Client: This site on a GIY-YIG nuclease family protein mixes greasy side chains with charges and exposed backbone groups. How does a binder cover the grease while satisfying the polar atoms it takes away from water?

The target sequence is: MPFLLARLLHFFRLAIAISFPVPGTSLRVAGDSLTDVQVIAADWADLPRLQAWLAERRYGGVYVLVGRRDGRTRVRVGEGVKLWTRLGDHKADPLLAFVEEVYVLVSPSFHKGATVYLQEQLSEIVQAEPGLDYHKGCGPLAGFPLGDADRKSLDLSVLFGLSLFHAAGLRVLQPSQSRLARQVAALLAEAA

The starting minibinder, 86 residues long, is: MEELHFFFVFKNADGKIAVYERQTDTYYDADGNEVTLEEAKASLKDLAATLDSEGLKEAAREEGGTQTREFVSAPSPEDLFAALRQ

Backbone model:
């Protein structure tokens, strides 16, 4: 089994589907055939539609708010276990007036420890991208431990999530070839 | 360990293929030649919107549907195209 898993991860093919569940709005959903991870995206003006979608499913996860400021793309990363409430709070925040689009990464399996870890990983990716203007947010306090297996599973969720973000229209996040490649290589080495 | 490259493979209803490599932000035609975004869009026709963020957002606002692509890993573009030809 570990050898077969390593072969699949080393040279894999995965169908990604993008659906448009609410015609007439910017809402779109990207998912894949292997994981329960999804990205949902919308223009900030359509936030109420995204909130309804998230609330109906009670999804937690990590979000990426994107906009323009001073000729640069500005990005805010955050997390929540009640994403629809968290995003609603941001709509009224004048410091987030730059926001034009929102992208959320969700899974039914994302508990608070997962959402905290995912925020940390995506924040590192955003901060590493040259040309992006990072808008700092507050991280949660310590006390959300993850075991090694959980961290490795979430590293794969970040890898697949970056591709789902891109498929949903967020094209400014590129995987760091050295960092993600090392993380995936480490997972493949353990599977062997 | 060899580095892995990540690709999107697009195939339209007519069977035309274009490939996008994530790490290098590079498009390829079905023969593996580097092409521009505009050349890839022209080749794919009805899938052109999926290659362009503005086109994708416009498609979302119009009538709905489902669009697909494959997410593929390979050690190189050469290895990818060798696998696609099988």
């Amino acid at each position: 089994m570990p050898f077969l898993l390593a072969r699949l991860l080393h040279f894999f093919r995965l169908a990604i589907a993008i659906s448009f569940p609410v015609p007439g709005t910017s809402l779109r959903v990207a998912g894949d055939s292997l994981t329960d991870v999804q990205v949902i995206a919308a223009d900030w003006a359509d936030l109420p539609r995204l909130q309804a979608w998230l609330a109906e499913r009670r999804y937690g996860g990590v979000y990426v708010l994107v906009g323009r400021r001073d000729g640069r793309t500005r990005v805010r990363v955050g997390e929540g276990v009640k994403l629809w409430t968290r995003l609603g709070d941001h709509k009224a925040d004048p410091l987030l007036a730059f926001v034009e689009e929102v992208y959320v990464l969700v899974s039914p399996s994302f508990h608070k420890g997962a959402t905290v870890y995912l925020q940390e990983q995506l924040s590192e990716i955003v901060q590493a991208e040259p040309g992006l203007d990072y808008h700092k947010g507050c991280g949660p306090l310590a006390g959300f431990p993850l075991g090694d297996a959980d961290r490795k599973s979430l590293d794969l969720s970040v890898l697949f999530g970056l591709s789902l973000f891109h498929a949903a229209g967020l094209r400014v996040l590129q995987p760091s070839q050295s960092r993600l490649a090392r993380q995936v290589a480490a997972l493949l080495a353990e599977a062997a | 360990m060899e580095e892995l490259h990540f690709f999107f493979v697009f195939k339209n209803a007519d069977g035309k293929i274009a490939v996008y490599e994530r790490q290098t932000d590079t498009y390829y035609d079905a023969d593996g030649n580097e092409v521009t975004l505009e050349e890839a869009k022209a080749s794919l026709k009805d899938l052109a919107a999926t290659l362009d963020s503005e086109g994708l957002k416009e498609a979302a606002r119009e009538e709905g549907g489902t669009q697909t692509r494959e997410f593929v890993s390979a050690p190189s573009p050469e290895d990818l195209f060798a696998a696609l030809r099988q």

Consultant: We can compare each mutant with the baseline, meaning the best design so far. All structures and binding outcomes here are computed, not measured. Swaps are always in the binder.

Client: Take E62Y with E70D. Helical E62 has no steady contact, while E70, in the binder's fourth strand, forms a salt bridge with target R13. Judge this mutant: does predicted binding drop?

Consultant: Yes, sharply, and no reliable pose emerges. The shorter aspartate may struggle to reach R13, but either swap could be responsible.

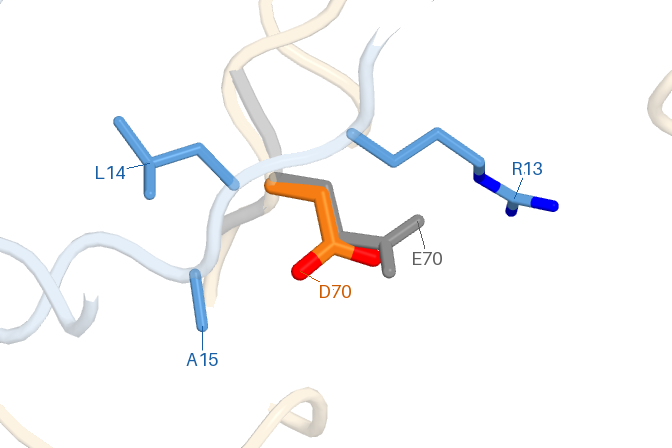
E70D overlaid on the baseline pose near target R13, L14 and A15, with the old side chain gray, the new one orange and target residues blue. Throughout, dashed lines are the polar contacts of just the one model drawn; a bond that most other predictions lack is treated as absent in the text.

Client: Binder M1 grazes target A185, and helical R61 has a backbone hydrogen bond with target G24 and a salt bridge with D43. Might M1Y with R61N make a weaker binder?

Consultant: Yes, a weaker one is predicted, with an uncertain pose. Neutral asparagine cannot keep the salt bridge, which may matter, though M1Y could contribute too.

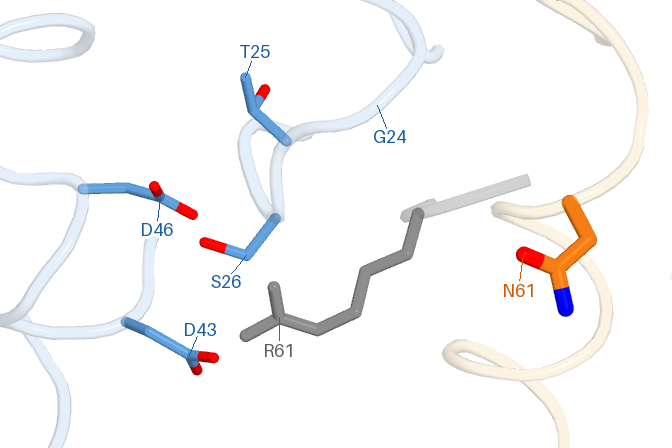
R61N overlaid on the baseline pose near target G24, S26 and D43.

Client: Loop residue R22 hydrogen-bonds to the backbone of target L162 and L173 and rests on H166. Is R22W stronger than the baseline?

Consultant: Yes, it is predicted to be stronger, and it becomes the baseline. Tryptophan lies against target L162, S163, Q174 and P175. Covering this partly nonpolar patch with a broad ring probably outweighs the lost hydrogen bonds.

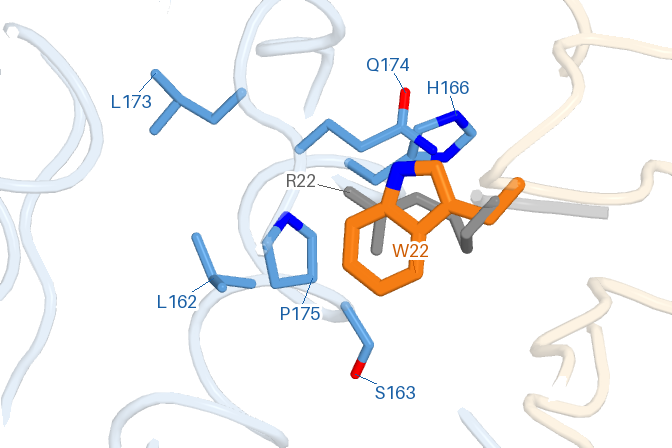
R22W among target L162, S163, H166, L173, Q174 and P175.

Client: T24N changes a loop residue with no steady contact, and E70L replaces the partner of target R13. Keep or toss the pair?

Consultant: Toss; predicted binding worsens greatly, leaving no dependable pose. Both mutants that alter E70 fare badly, which suggests its salt bridge matters, although neither isolates it.

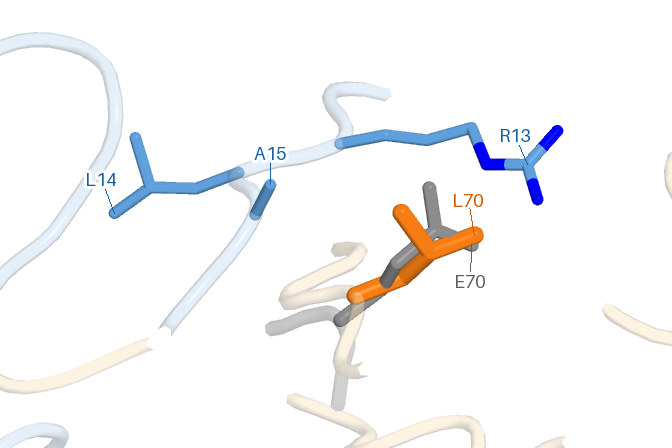
E70L overlaid on the baseline pose near target R13, L14 and A15.

Client: L80, in the binder's last helix, has no lasting target contact. Judge L80H: does binding drop?

Consultant: No, it holds steady in the prediction, so L80 stays. Histidine finds no partner either, which likely explains why, though binder W22 loses touch with target P175.

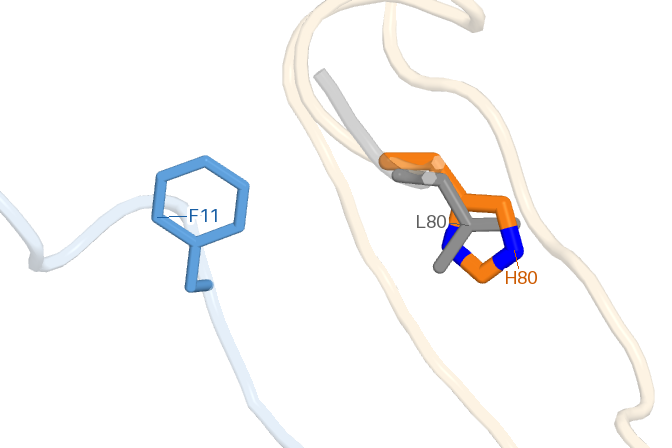
L80H with target F11.

Client: Would R61K with D79N weaken binding? Binder R61 engages target G24 and D43, while helical D79 just brushes target F11.

Consultant: Not weaker, just equivalent as modelled, so the baseline stands. Lysine keeps both interactions and also meets target S26, while N79 still brushes F11. Either positive side chain seems to serve at 61.

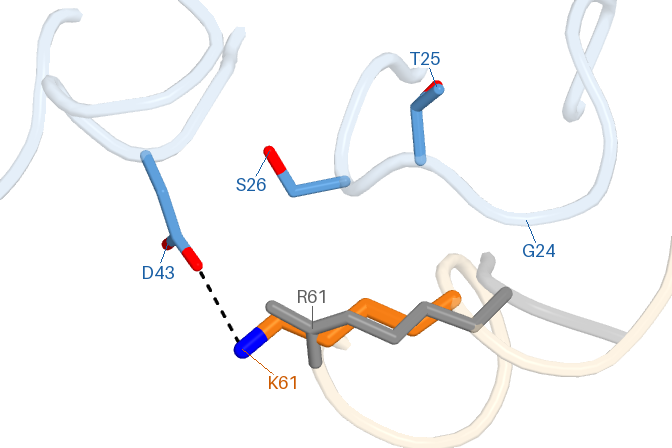
R61K beside target G24, T25, S26 and D43.

Client: Strand residue Y20 leans on target H166 in the starting design, and strand residue T66 skims target A17, I18 and S19. Is Y20S with T66M stronger than the baseline?

Consultant: No, it is predicted to be far weaker, and its placement is unreliable. Losing the tyrosine ring might undermine the binder's sheet or its interface, but methionine's effect cannot be separated out.

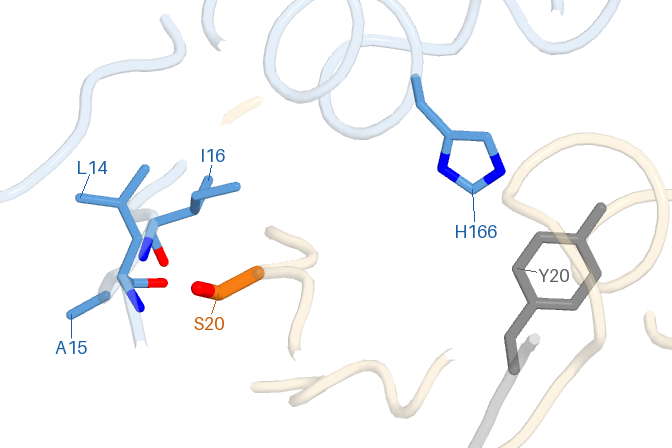
Y20S overlaid on the baseline pose near target L14, I16 and H166.

Client: Loop residue Q23 grazes target Q174, Q177 and L180. Strand residue Q67 pairs with the backbone of target I18 and touches F20. Q23N with Q67I: keep or toss?

Consultant: Either. Predicted binding is about the same, and neither is carried forward. N23 brushes target S176, while I67 keeps the old contacts and adds packing against I18. Binder V72 loses target R13, perhaps offsetting that gain.

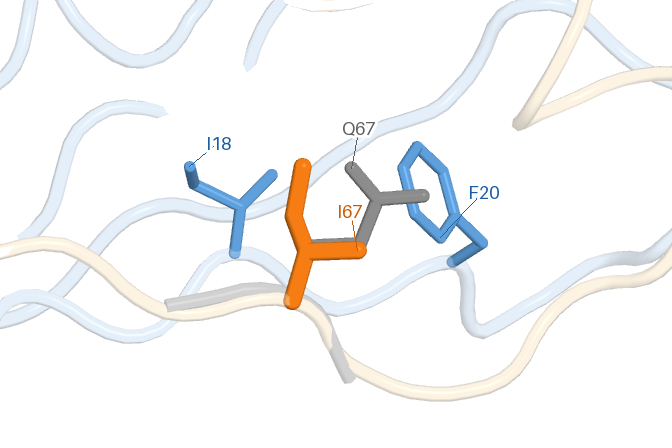
Q67I beside target I18 and F20.

Client: Judge A83S, at a helix position without a steady target contact: does binding drop?

Consultant: No, computed binding holds steady, and A83 stays. Serine reaches target F11, but so small a polar group probably gains little from an aromatic ring.

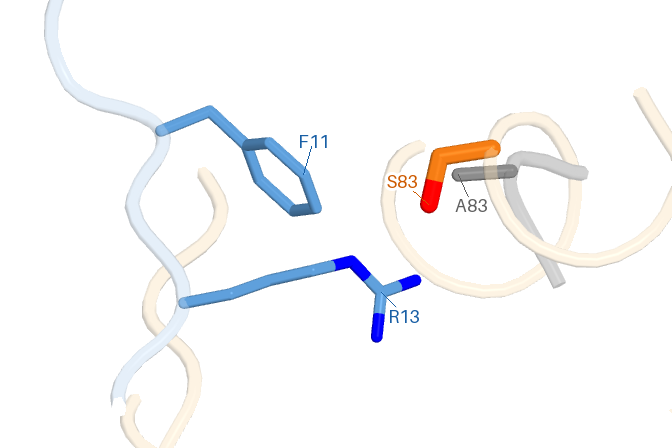
A83S near target F11 and R13.

Client: Loop residue G64 lightly touches target F20. I wonder whether G64Y makes a weaker binder.

Consultant: Yes, much weaker by prediction, with no trustworthy pose. The loop may need a backbone shape that favors glycine, or it may lack room for a ring.

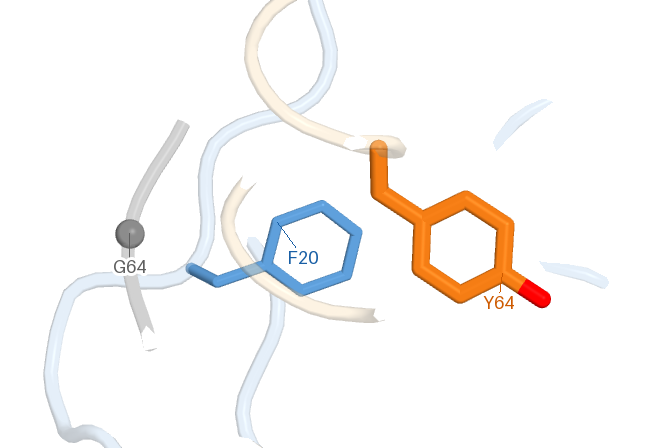
G64Y overlaid on the baseline pose near target F20.

Client: Strand residue F8 sits against target S163 and H166, and Q23 only grazes the target. Is F8S with Q23N stronger than the baseline?

Consultant: No, it is modelled as equivalent and is not adopted. S8 hardly reaches H166, and N23 remains peripheral. Binder L4 and F6 gain target A181 and binder F71 gains target P175, possibly compensating for the missing ring and for lost contacts with target L162 and F160.

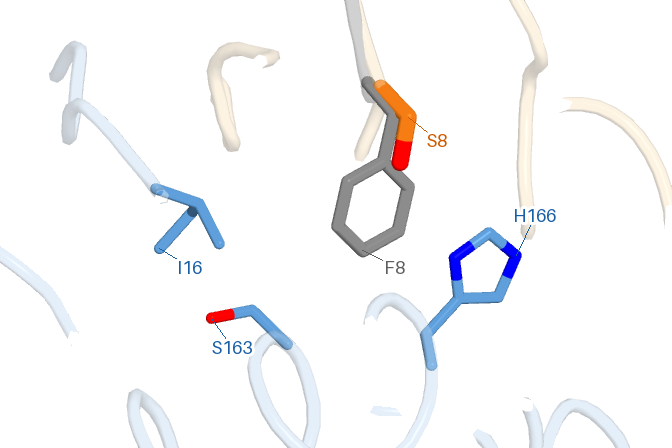
F8S near target I16, S163 and H166.

Client: Loop residue L4 touches target V184, and Q67 meets target I18 and F20. L4F with Q67Y: keep or toss?

Consultant: Keep; predicted binding improves, and both join the baseline. F4 spreads over target H10, A181 and V184. Y67 retains the backbone bond to I18 and lies against F20, where two aromatic rings may pack well. Binder W22 and R69 also gain hydrogen bonds to target L173 and H166, respectively. This mutant alone cannot divide the credit.

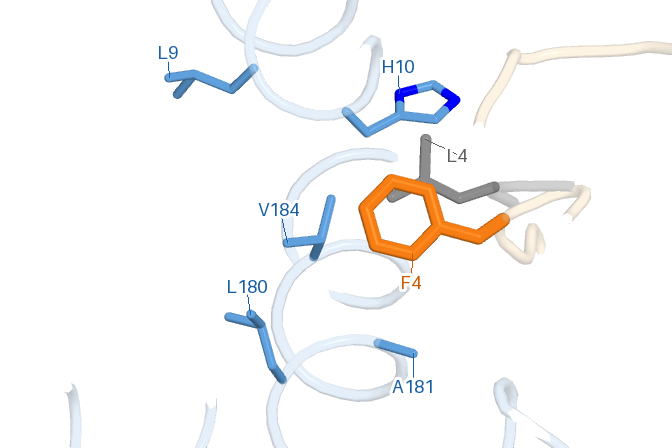
L4F among target L9, H10, L180, A181 and V184.

Client: The backbone of helical T50 bonds to target R171. Strand residue R69 pairs with target I16, contacts A167 and hydrogen-bonds to H166, but sits near the like charge of R171. Judge T50L with R69F: does binding drop?

Consultant: No, it is expected to hold steady, and the baseline stays. Both backbone interactions survive, and F69 still covers I16 and A167. Relief from charge repulsion may balance the lost hydrogen bond to H166.

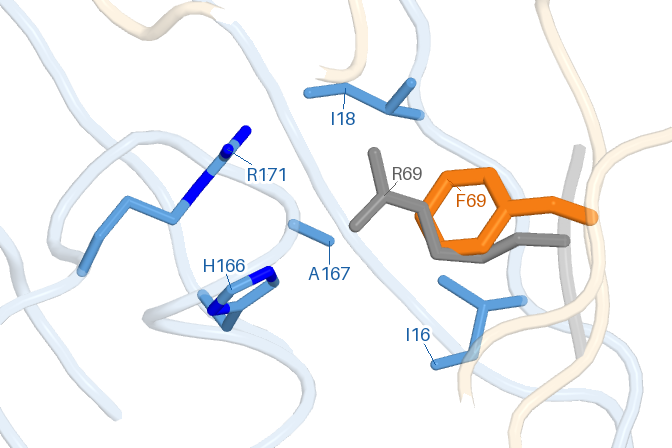
R69F near target I16, H166, A167 and R171.

Client: Strand residue F71 pairs with target L14 and nestles among F12, L14, I16, L159, F160 and S163. Can you tell me if F71Y weakens binding?

Consultant: Yes, a weaker binder is predicted, so F71 stays. Tyrosine keeps all those contacts except L159. Its hydroxyl is probably costly to bury in such a greasy pocket.

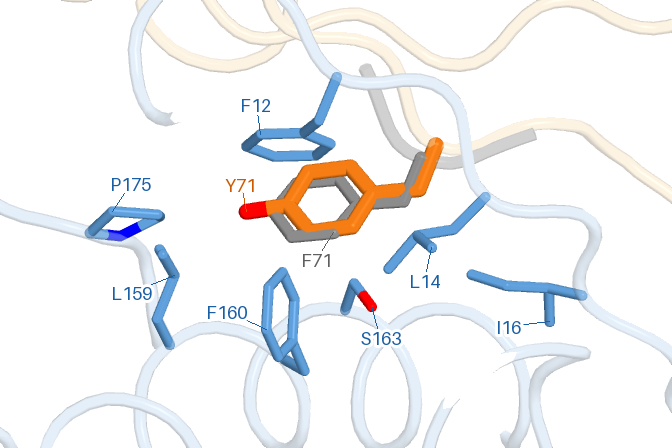
F71Y among target F12, L14, I16, L159, F160 and S163.

Client: E63, in the binder's third helix, has no steady target contact. Is E63K stronger than the baseline?

Consultant: Yes, stronger as computed, so it is carried forward. Lysine has no steady partner either, so its own contacts do not explain the gain. Elsewhere, binder K57 gains a salt bridge with target D43, and binder E3 and T50 pick up target H10 and I18, respectively. Reversing the charge may help this helix sit near the target's acidic D43 and E101.

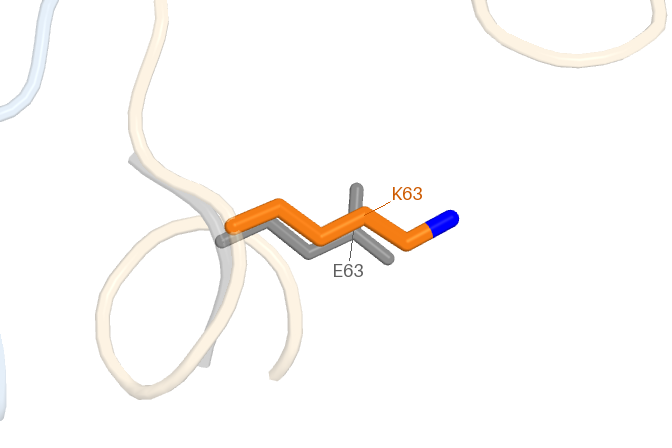
E63K, with no target residue close enough to draw.

Client: Binder W22 covers target L162, S163, H166 and P175 and bonds to the L173 backbone. Binder R69 meets target I16, H166 and A167. W22H with R69W: keep or toss?

Consultant: Toss; predicted binding worsens greatly. H22 keeps the L173 bond but packs only against target Q174. W69 keeps its backbone pairing, shifts its packing from target I16 to I18 and loses the H166 bond. The smaller ring at 22 is a plausible cause, though bulk at 69 may also hurt.

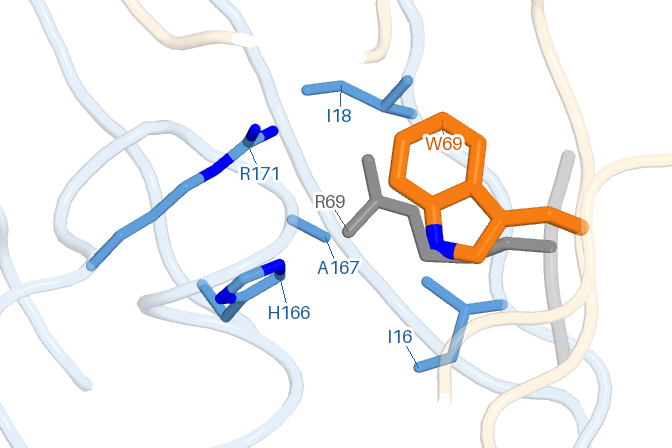
R69W near target I16, I18, H166, A167 and R171.

Client: Binder F4 touches target L9, H10, A181 and V184. Judge the reversal, F4L: does binding drop?

Consultant: No, modelled binding holds steady, and F4 is retained. Leucine keeps all of these but L9, so it seems sufficient. That points to Q67Y as the likelier source of the earlier paired gain, although the baseline now also has K63.

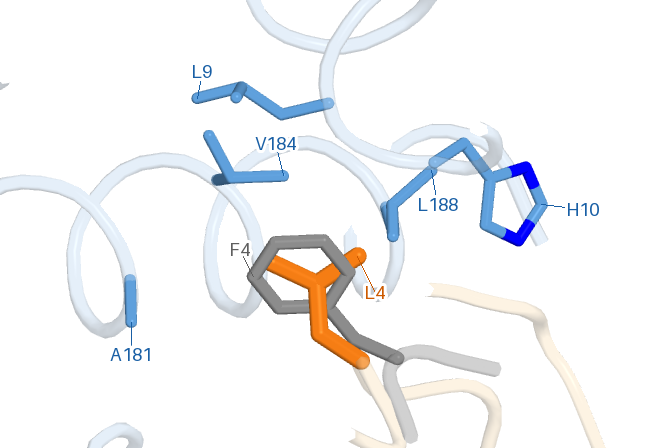
F4L among target L9, H10, A181, V184 and L188.

Client: Which design comes out best overall?

Consultant: The one carrying L4F, R22W, E63K and Q67Y. It is predicted to bind far better than the start, and its interface is modelled with confidence.

Its sequence is: MEEFHFFFVFKNADGKIAVYEWQTDTYYDADGNEVTLEEAKASLKDLAATLDSEGLKEAAREKGGTYTREFVSAPSPEDLFAALRQ

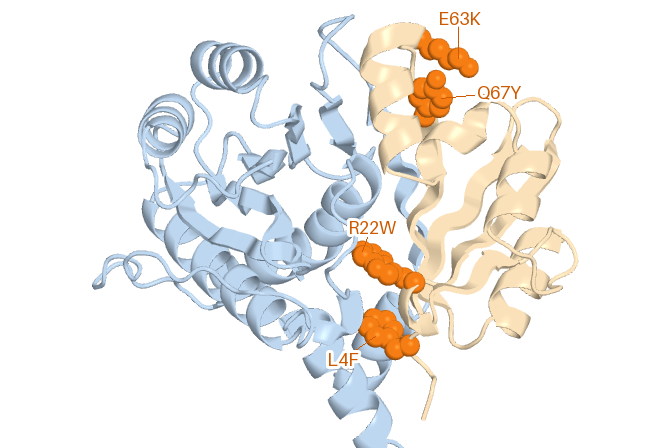
The final complex, with the target pale blue, the binder pale orange and side chains that differ from the start as orange spheres.

Client: So what does this target want from a binder?

Consultant: The predictions favor a binder strand, residues 67 to 74, paired with the target backbone from H10 to I18. Along it, they favor phenylalanine at 71 in the greasy pocket, probably tyrosine at 67 against target F20, and probably glutamate at 70 opposite target R13. Elsewhere on the binder, they favor tryptophan at 22 over target L162 and P175, lysine over glutamate at 63, and apparently a positive residue at 61 facing target D43. Leucine or phenylalanine serves at 4, and positions 8, 23, 50, 79, 80 and 83 tolerate the swaps tried.

They argue against a hydroxyl on the ring at 71 and against tyrosine in place of G64. Less certainly, because those swaps come in pairs, they also discourage shrinking Y20 or W22, replacing E70, or putting tryptophan at 69.